A phenylalanine on a loop, flanked by an aspartate and followed by a largely hydrophobic stretch of helix, is the landmark of this site. It belongs to the target, a DUF3562 domain-containing protein from Mycobacteriales, of which the sequence here may be a single domain.

Target sequence: MAEQTVLAEVERRLIQEFPGVTLADVDAAVRKAHARFDASPIRDFVPLFVEKHARSHLAQHHMATSA

Starting minibinder, 94 residues: SKEVRKVFEEALKEIKKKKISEKDIEKFFESLEEIMNKSKYKDLYKKRFELQKKILEAAAKGDFEKFEKLVKGIDPKRLRDMLLQLIPEIKESQ

Modelled complex:
Amino acid sequence: MAEQTVLAEVERRLIQEFPGVTLADVDAAVRKAHARFDASPIRDFVPLFVEKHARSHLAQHHMATSA
Amino acid sequence: SKEVRKVFEEALKEIKKKKISEKDIEKFFESLEEIMNKSKYKDLYKKRFELQKKILEAAAKGDFEKFEKLVKGIDPKRLRDMLLQLIPEIKESQ
Repeated sequence: MAEQTVLAEVERRLIQEFPGVTLADVDAAVRKAHARFDASPIRDFVPLFVEKHARSHLAQHHMATSA
Repeated sequence: SKEVRKVFEEALKEIKKKKISEKDIEKFFESLEEIMNKSKYKDLYKKRFELQKKILEAAAKGDFEKFEKLVKGIDPKRLRDMLLQLIPEIKESQ
């Protein structure tokens, strides 16, 4: 499983979930979250952790569309 | 083994230091399951997900006998790296 391919899927989902947020802001949130794991030797769940952190960031700092 | 016991004790120490409850572990893995279920890669995650949750729960309970049984066949260095990644992530989700 190519980590970058899975991260692209994460970004697409977050763009859809936060339509009031710019693509640049979503990309920045994903890259910031991903950078947390640059030195991590265990990669299996990194995309799940990235999505969790990026979603939390976007929800706290940007408007989210209800339901 | 001595290596597995060291990993167990390190994990338990970190869990106590960060004040992570069994409920916190459950909530964290529930949140990951929600994310996993939206991914077309969910089948790749599922078995390791359940095993990692059980390993962390055994460490949090201080149950070395169960912990050792669950991690049979896992390299102790990989096990340590896995737990040291997971424990801070659980703390972050509090």

All structures and binding effects here are computed, not measured. The binder meets the target through helices 2, 3 and 5 and a loop, surrounding the landmark Phe45 and its neighbours Ile42, Leu48 and Phe49. Every mutation is in the binder, and each design is made from and compared with the running best.

## Design 1

Problem: Comment on whether p.Glu92Ala, in helix 5, favours or disfavours binding.

Solution: It is predicted to favour binding and is carried forward. Glu92 forms a salt bridge with target Arg36, whereas alanine only grazes target His53. However, binder Glu89 takes over the bridge, and binder Ser31 gains a hydrogen bond to target Lys52. One glutamate may serve this arginine better than two crowded together.

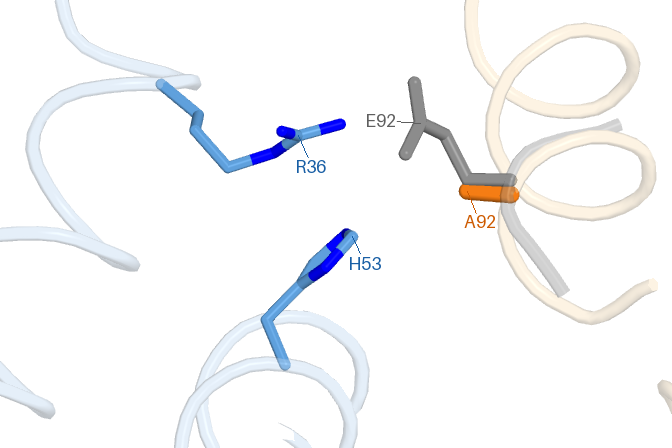
Mutation p.Glu92Ala, with the old side chain gray, the new one orange, and target Arg36 and His53 blue. Each close-up shows one of several predicted models, with close polar atoms joined by dashes; a bond that most other predictions lack is treated as absent in the text.

## Design 2

Problem: Are p.Ser31Tyr in helix 2 and p.Gln52Leu in helix 3 a gain-of-affinity pair?

Solution: No, predicted affinity falls sharply. Tyr31 rests against target Lys52 instead of hydrogen bonding to it, while Leu52 still meets target Phe45. New contacts form elsewhere, but the binder's loop loses its hydrogen bonds to target Glu9, and binder Leu32 leaves target Leu48. The interface seems to shift, and neither mutation can be blamed alone.

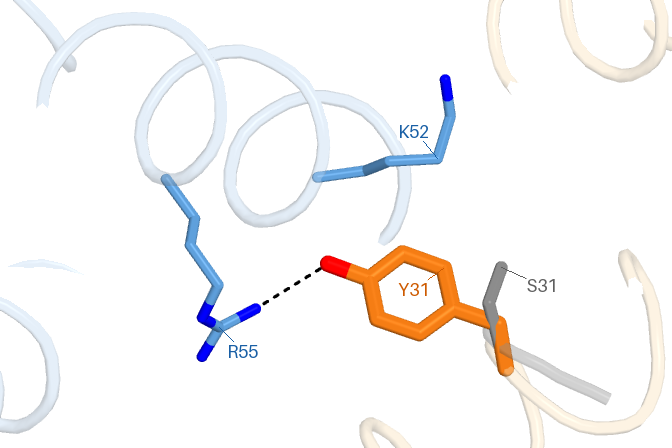
Mutation p.Ser31Tyr beside target Lys52 and Arg55.

## Design 3

Problem: How does p.Lys27Asn, in helix 2, change affinity?

Solution: It is expected to leave affinity about unchanged, and Lys27 stays. Neither side chain makes lasting contact with the target, which probably explains the indifference.

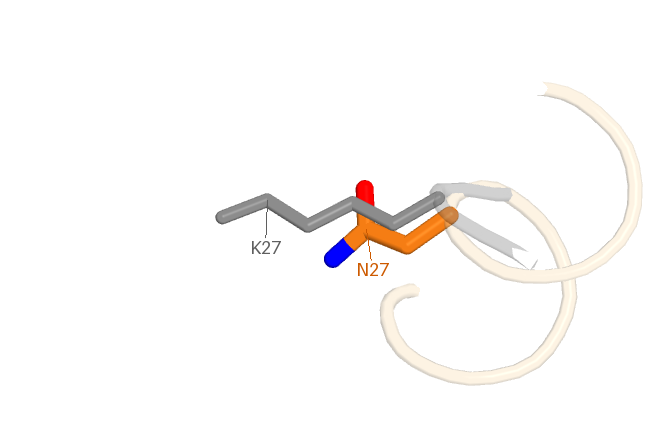
Mutation p.Lys27Asn, with no target residue near enough to draw.

## Design 4

Problem: True or false: with p.Ser39Asn, in the loop after helix 2, the binder no longer binds as well as the running best.

Solution: True, it is predicted to bind less well. Serine hydrogen bonds to target Glu9, while asparagine merely brushes target Arg13. Binder Lys40 also loses its backbone hydrogen bond to that glutamate, and binder Tyr41 its packing there, suggesting that the larger side chain unsettles the loop.

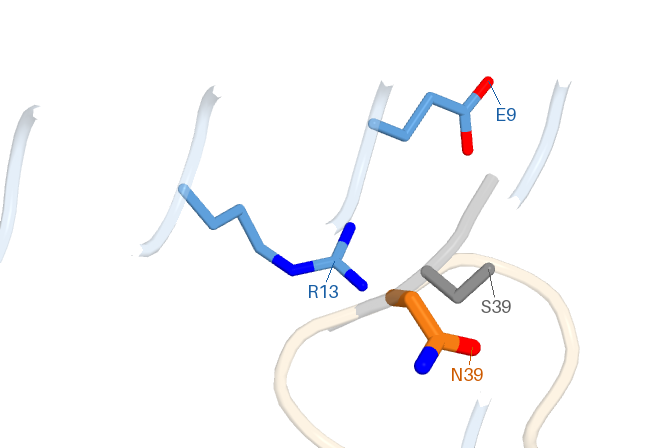
Mutation p.Ser39Asn with target Glu9 and Arg13.

## Design 5

Problem: Comment on whether p.Ile35Trp in helix 2, together with p.Met82Trp in helix 5, favours or disfavours binding.

Solution: The pair strongly disfavours predicted binding. In the running best, Ile35 nestles among target Leu48, Glu51 and Lys52, and Met82 just reaches target Ile42. With both tryptophans, the binder cannot be placed reliably. Excess bulk is a plausible cause, but there are no dependable new contacts to confirm it.

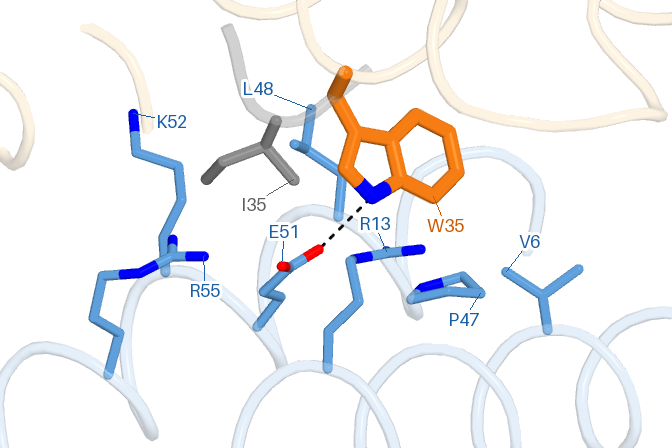
Mutation p.Ile35Trp among target residues including Leu48, Glu51 and Lys52.

## Design 6

Problem: Are p.Lys40Pro in the loop and p.Arg48Lys in helix 3 a gain-of-affinity pair?

Solution: Yes, predicted affinity improves, and both are carried forward. Lys48 keeps the arginine's salt bridge to target Asp44 and its packing against target Phe45. Pro40 still lies against target Glu9, although the loop's hydrogen bonds to it disappear, as does the one from binder Ser31 to target Lys52. The contacts do not explain the gain. Proline may stiffen the loop, but neither mutation is tested alone.

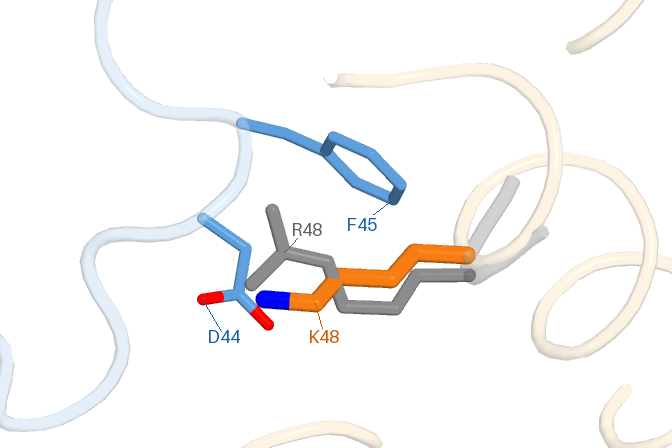
Mutation p.Arg48Lys beside target Asp44 and Phe45.

## Design 7

Problem: How does p.Lys38Arg, in helix 2, change affinity?

Solution: Computed affinity hardly moves, so Lys38 stays. Lysine sits near the like charge of target Arg55. Arginine adds salt bridges to target Glu17 and Glu51, but lies close to both target Arg13 and Arg55, so attraction and repulsion may cancel.

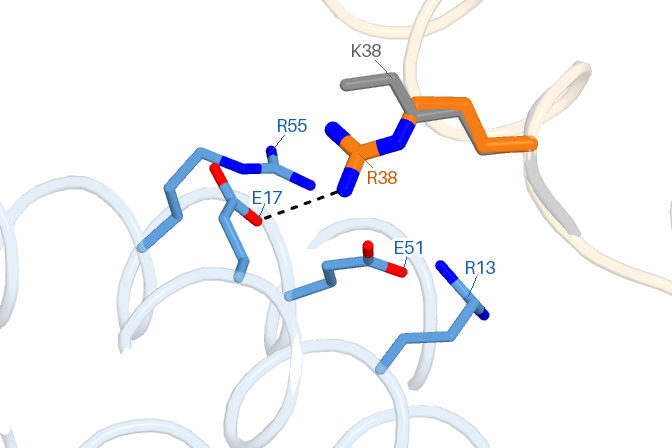
Mutation p.Lys38Arg among target Arg13, Glu17, Glu51 and Arg55.

## Design 8

Problem: True or false: with p.Pro88Asp, in helix 5, the binder no longer binds as well as the running best.

Solution: False; it is predicted to bind better and becomes the running best. Proline has no persistent target contact, and aspartate only skims target Arg36. Elsewhere, binder Gln52 gains a hydrogen bond to target Asp44. Proline cannot donate a backbone hydrogen bond, so replacing it may let the helix settle.

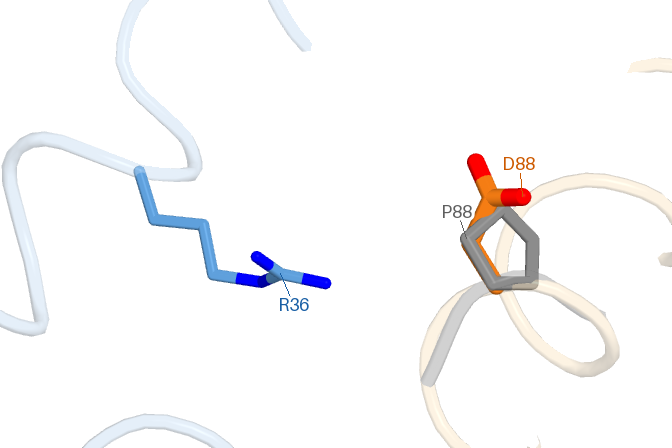
Mutation p.Pro88Asp near target Arg36.

## Design 9

Problem: Comment on whether p.Met82Ile with p.Asp88Ala, both in helix 5, favours or disfavours binding.

Solution: The pair is predicted to do neither and is not kept. Isoleucine meets target Ile42 as methionine does, and alanine, like aspartate, scarcely reaches target Arg36. Unless the two effects offset each other, the previous gain may owe more to removing proline than to adding charge.

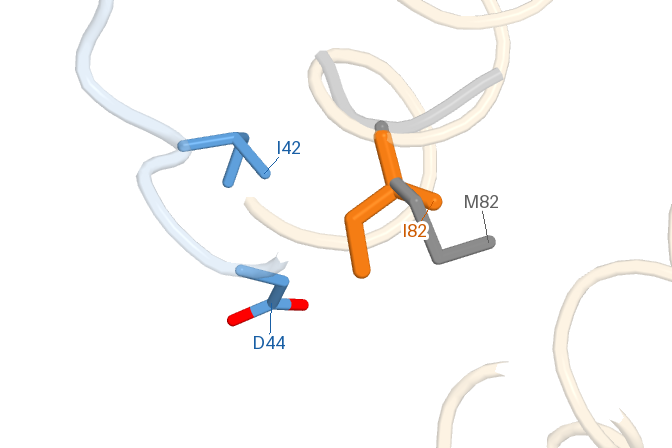
Mutation p.Met82Ile with target Ile42 and Asp44.

## Design 10

Problem: Is p.Met82Trp, on its own, a gain-of-affinity substitution?

Solution: No, it reduces predicted affinity. Tryptophan still lies against target Ile42, and binder Leu86 gains packing with target Phe49, but binder Gln52 loses its hydrogen bond to target Asp44. The large ring may displace its neighbours in a way that isoleucine does not.

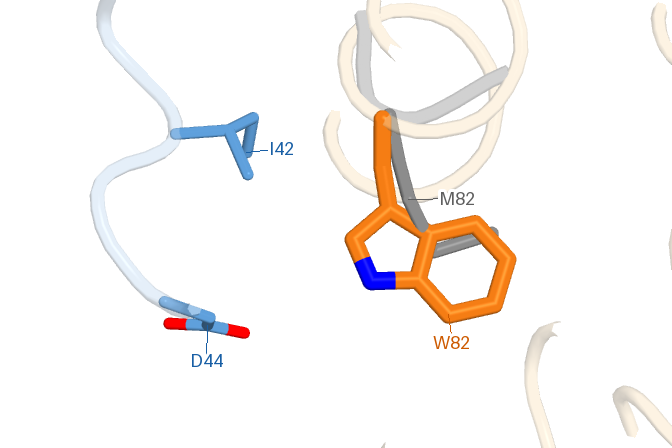
Mutation p.Met82Trp with target Ile42 and Asp44.

## Design 11

Problem: How does p.Gln85Tyr, in helix 5, change affinity?

Solution: It is expected to lower it greatly. Glutamine fits against target Ile42 and Phe49 and hydrogen bonds to the Ile42 backbone. Tyrosine keeps the packing and adds target Phe37, but bonds to the backbone of target Phe45 instead. The pocket apparently suits a slim amide better than a rigid ring, even one that touches more.

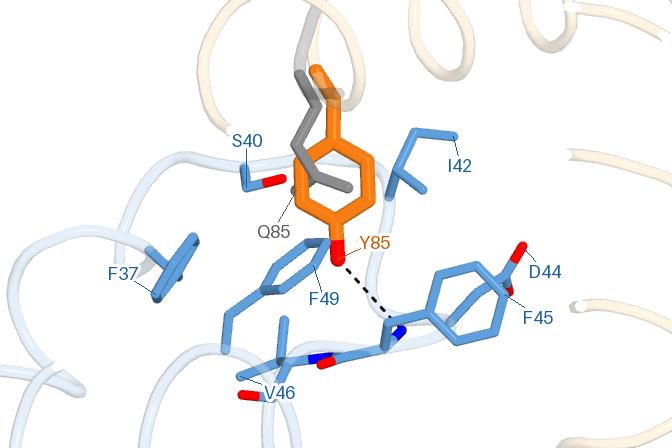
Mutation p.Gln85Tyr among target residues including Phe37, Ile42, Phe45 and Phe49.

## Design 12

Problem: True or false: with p.Tyr41Phe, in the loop, the binder no longer binds as well as the running best.

Solution: False; modelled binding is about as good, though Tyr41 stays. Both rings cover target Met1, Val6 and Glu9, so the hydroxyl appears dispensable.

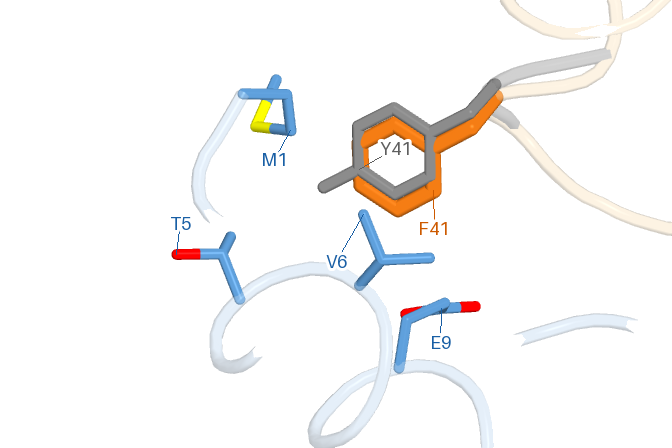
Mutation p.Tyr41Phe beside target Met1, Thr5, Val6 and Glu9.

## Design 13

Problem: Comment on whether p.Lys48Ser, in helix 3, favours or disfavours binding.

Solution: It does neither in the prediction, and Lys48 stays. Serine replaces the salt bridge to target Asp44 with a hydrogen bond and still touches target Phe45. A neutral polar partner seems sufficient here.

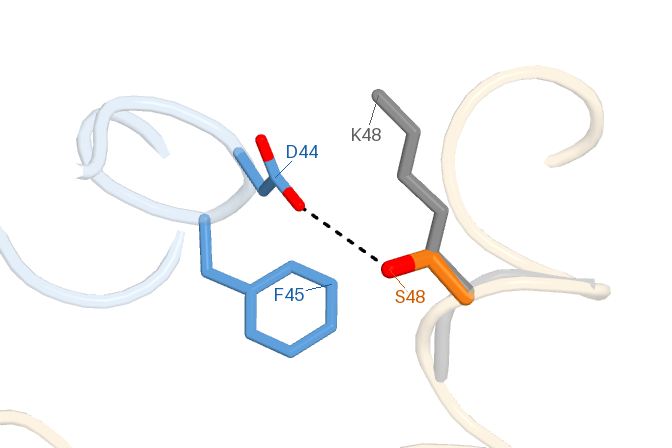
Mutation p.Lys48Ser beside target Asp44 and Phe45.

## Design 14

Problem: Is p.Leu86Tyr, in helix 5, a gain-of-affinity substitution?

Solution: No, predicted affinity is essentially unchanged, and Leu86 stays. Tyrosine turns a glancing contact with target Phe49 into fuller packing. That may add little because other binder residues already surround this ring.

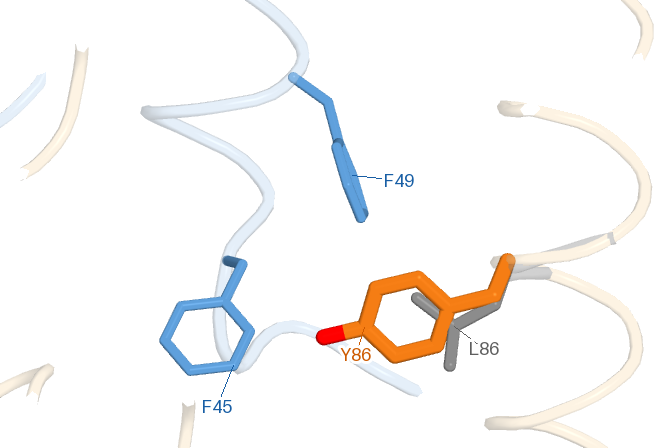
Mutation p.Leu86Tyr with target Phe45 and Phe49.

## Design 15

Problem: How does p.Phe49Trp, in the binder's helix 3, change affinity?

Solution: It is predicted to lower it. Tryptophan keeps the contact with target Phe45 and extends to the target's own Phe49, but the hydrogen bond between binder Gln52 and target Asp44 is lost. As at binder position 82, added bulk may disturb the nearby polar fit.

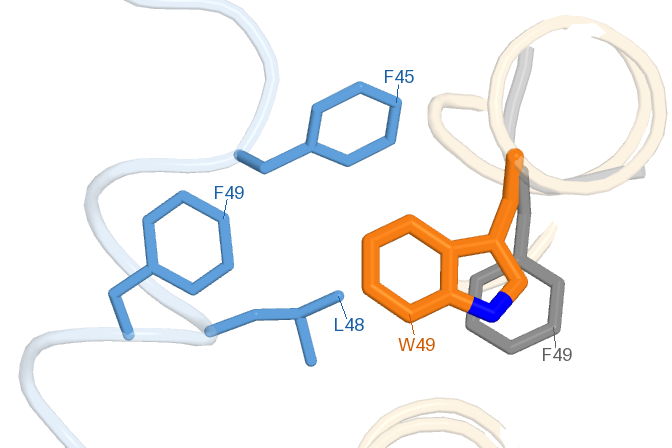
Mutation p.Phe49Trp facing target Phe45, Leu48 and Phe49.

## Design 16

Problem: True or false: with p.Phe28Leu, in helix 2, the binder no longer binds as well as the running best.

Solution: False; it is predicted to bind about equally well, and Phe28 stays. Leucine gives up target Phe49 but remains against target Lys52, which gains a hydrogen bond from binder Ser93. That bond may compensate for the lost aromatic contact.

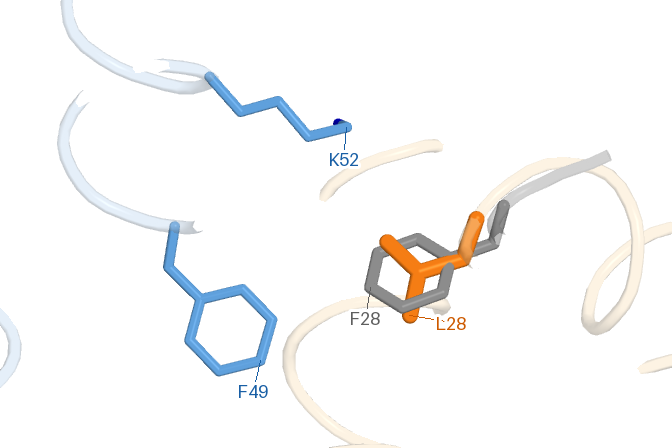
Mutation p.Phe28Leu with target Phe49 and Lys52.

## Design 17

Problem: Comment on whether p.Glu89Leu, in helix 5, favours or disfavours binding.

Solution: It strongly disfavours computed binding. Glutamate forms a salt bridge with target Arg36, hydrogen bonds to target His53, and lies against target Phe37 and Phe49. With leucine, no trustworthy arrangement of the complex emerges. Its side chain can make neither polar interaction, which suggests that these help anchor the helix.

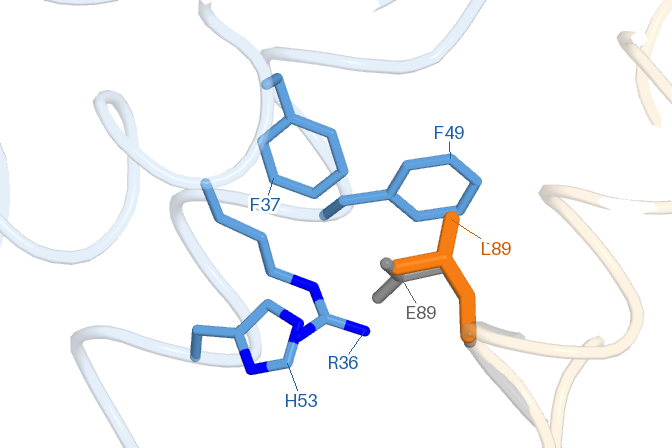
Mutation p.Glu89Leu laid onto the earlier design's pose, with target Arg36, Phe37, Phe49 and His53.

## Design 18

Problem: Is p.Lys48Met, in helix 3, a gain-of-affinity substitution?

Solution: No, predicted affinity drops. Methionine still touches target Asp44 and Phe45 but cannot form the salt bridge. Binder Gln52 also loses its bond to that aspartate, and binder Tyr41 and Tyr45 lose some packing. Since serine is tolerated here, polarity seems to matter more than length.

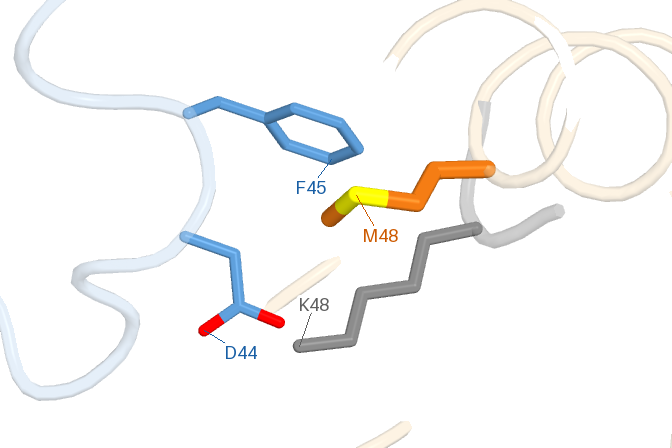
Mutation p.Lys48Met beside target Asp44 and Phe45.

## Design 19

Problem: How do p.Gln52Met in helix 3 and p.Met82Lys in helix 5 together change affinity?

Solution: They are expected to leave it much the same and are not kept. Met52 retains packing with target Phe45 but drops the hydrogen bond to target Asp44. Lys82 stays against target Ile42 and adds a salt bridge to that same aspartate, so one polar partner may replace another.

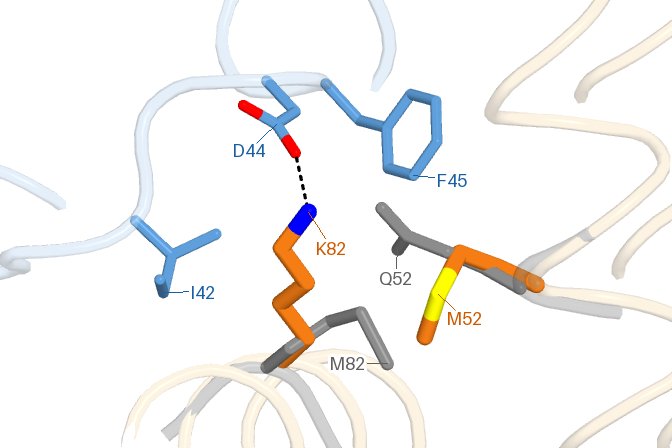
Mutations p.Gln52Met and p.Met82Lys with target Ile42, Asp44 and Phe45.

## What the predictions favour

Design 8 is the overall best. It carries p.Lys40Pro, p.Arg48Lys, p.Pro88Asp and p.Glu92Ala, has a confidently modelled interface, and is predicted to bind far better than the start.

Final sequence: SKEVRKVFEEALKEIKKKKISEKDIEKFFESLEEIMNKSPYKDLYKKKFELQKKILEAAAKGDFEKFEKLVKGIDPKRLRDMLLQLIDEIKASQ

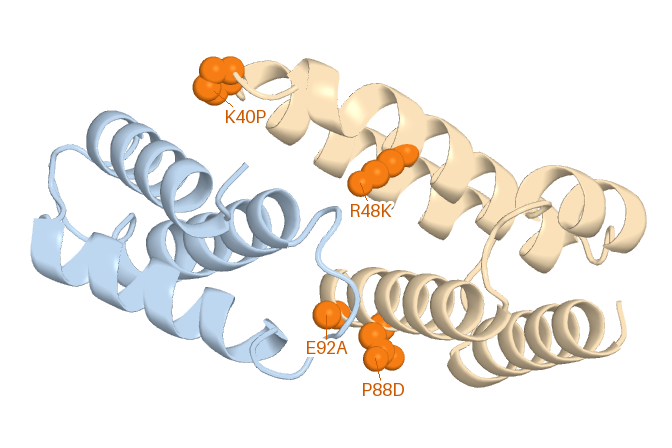
The final complex, with the target pale blue, the binder pale orange, and side chains that differ from the start as orange spheres.

The predictions favour a snug hydrophobic centre. Binder Phe28, Leu32, Ile35 and Met36 cover the target helix around Leu48 and Phe49, while binder Tyr45 and Phe49 hold target Phe45. To one side, either tyrosine or phenylalanine at binder position 41 covers target Met1, Val6 and Glu9.

Around that centre, they favour specific polar partners: binder Gln85 for the backbone of target Ile42, and binder Glu89 for target Arg36 and His53. Target Asp44 is best served by a positive or hydrogen-bonding side chain at binder position 48, apparently supported from position 52 or 82. Helix 5 fares better with alanine than glutamate at 92, and without proline at 88.

The predictions argue against hydrophobic replacements at binder positions 48 and 89, asparagine at 39, tryptophan at 49 or 82, and tyrosine at 85. No design that introduces a larger aromatic side chain improves predicted binding, so preserving the polar fit looks more valuable here than adding bulk.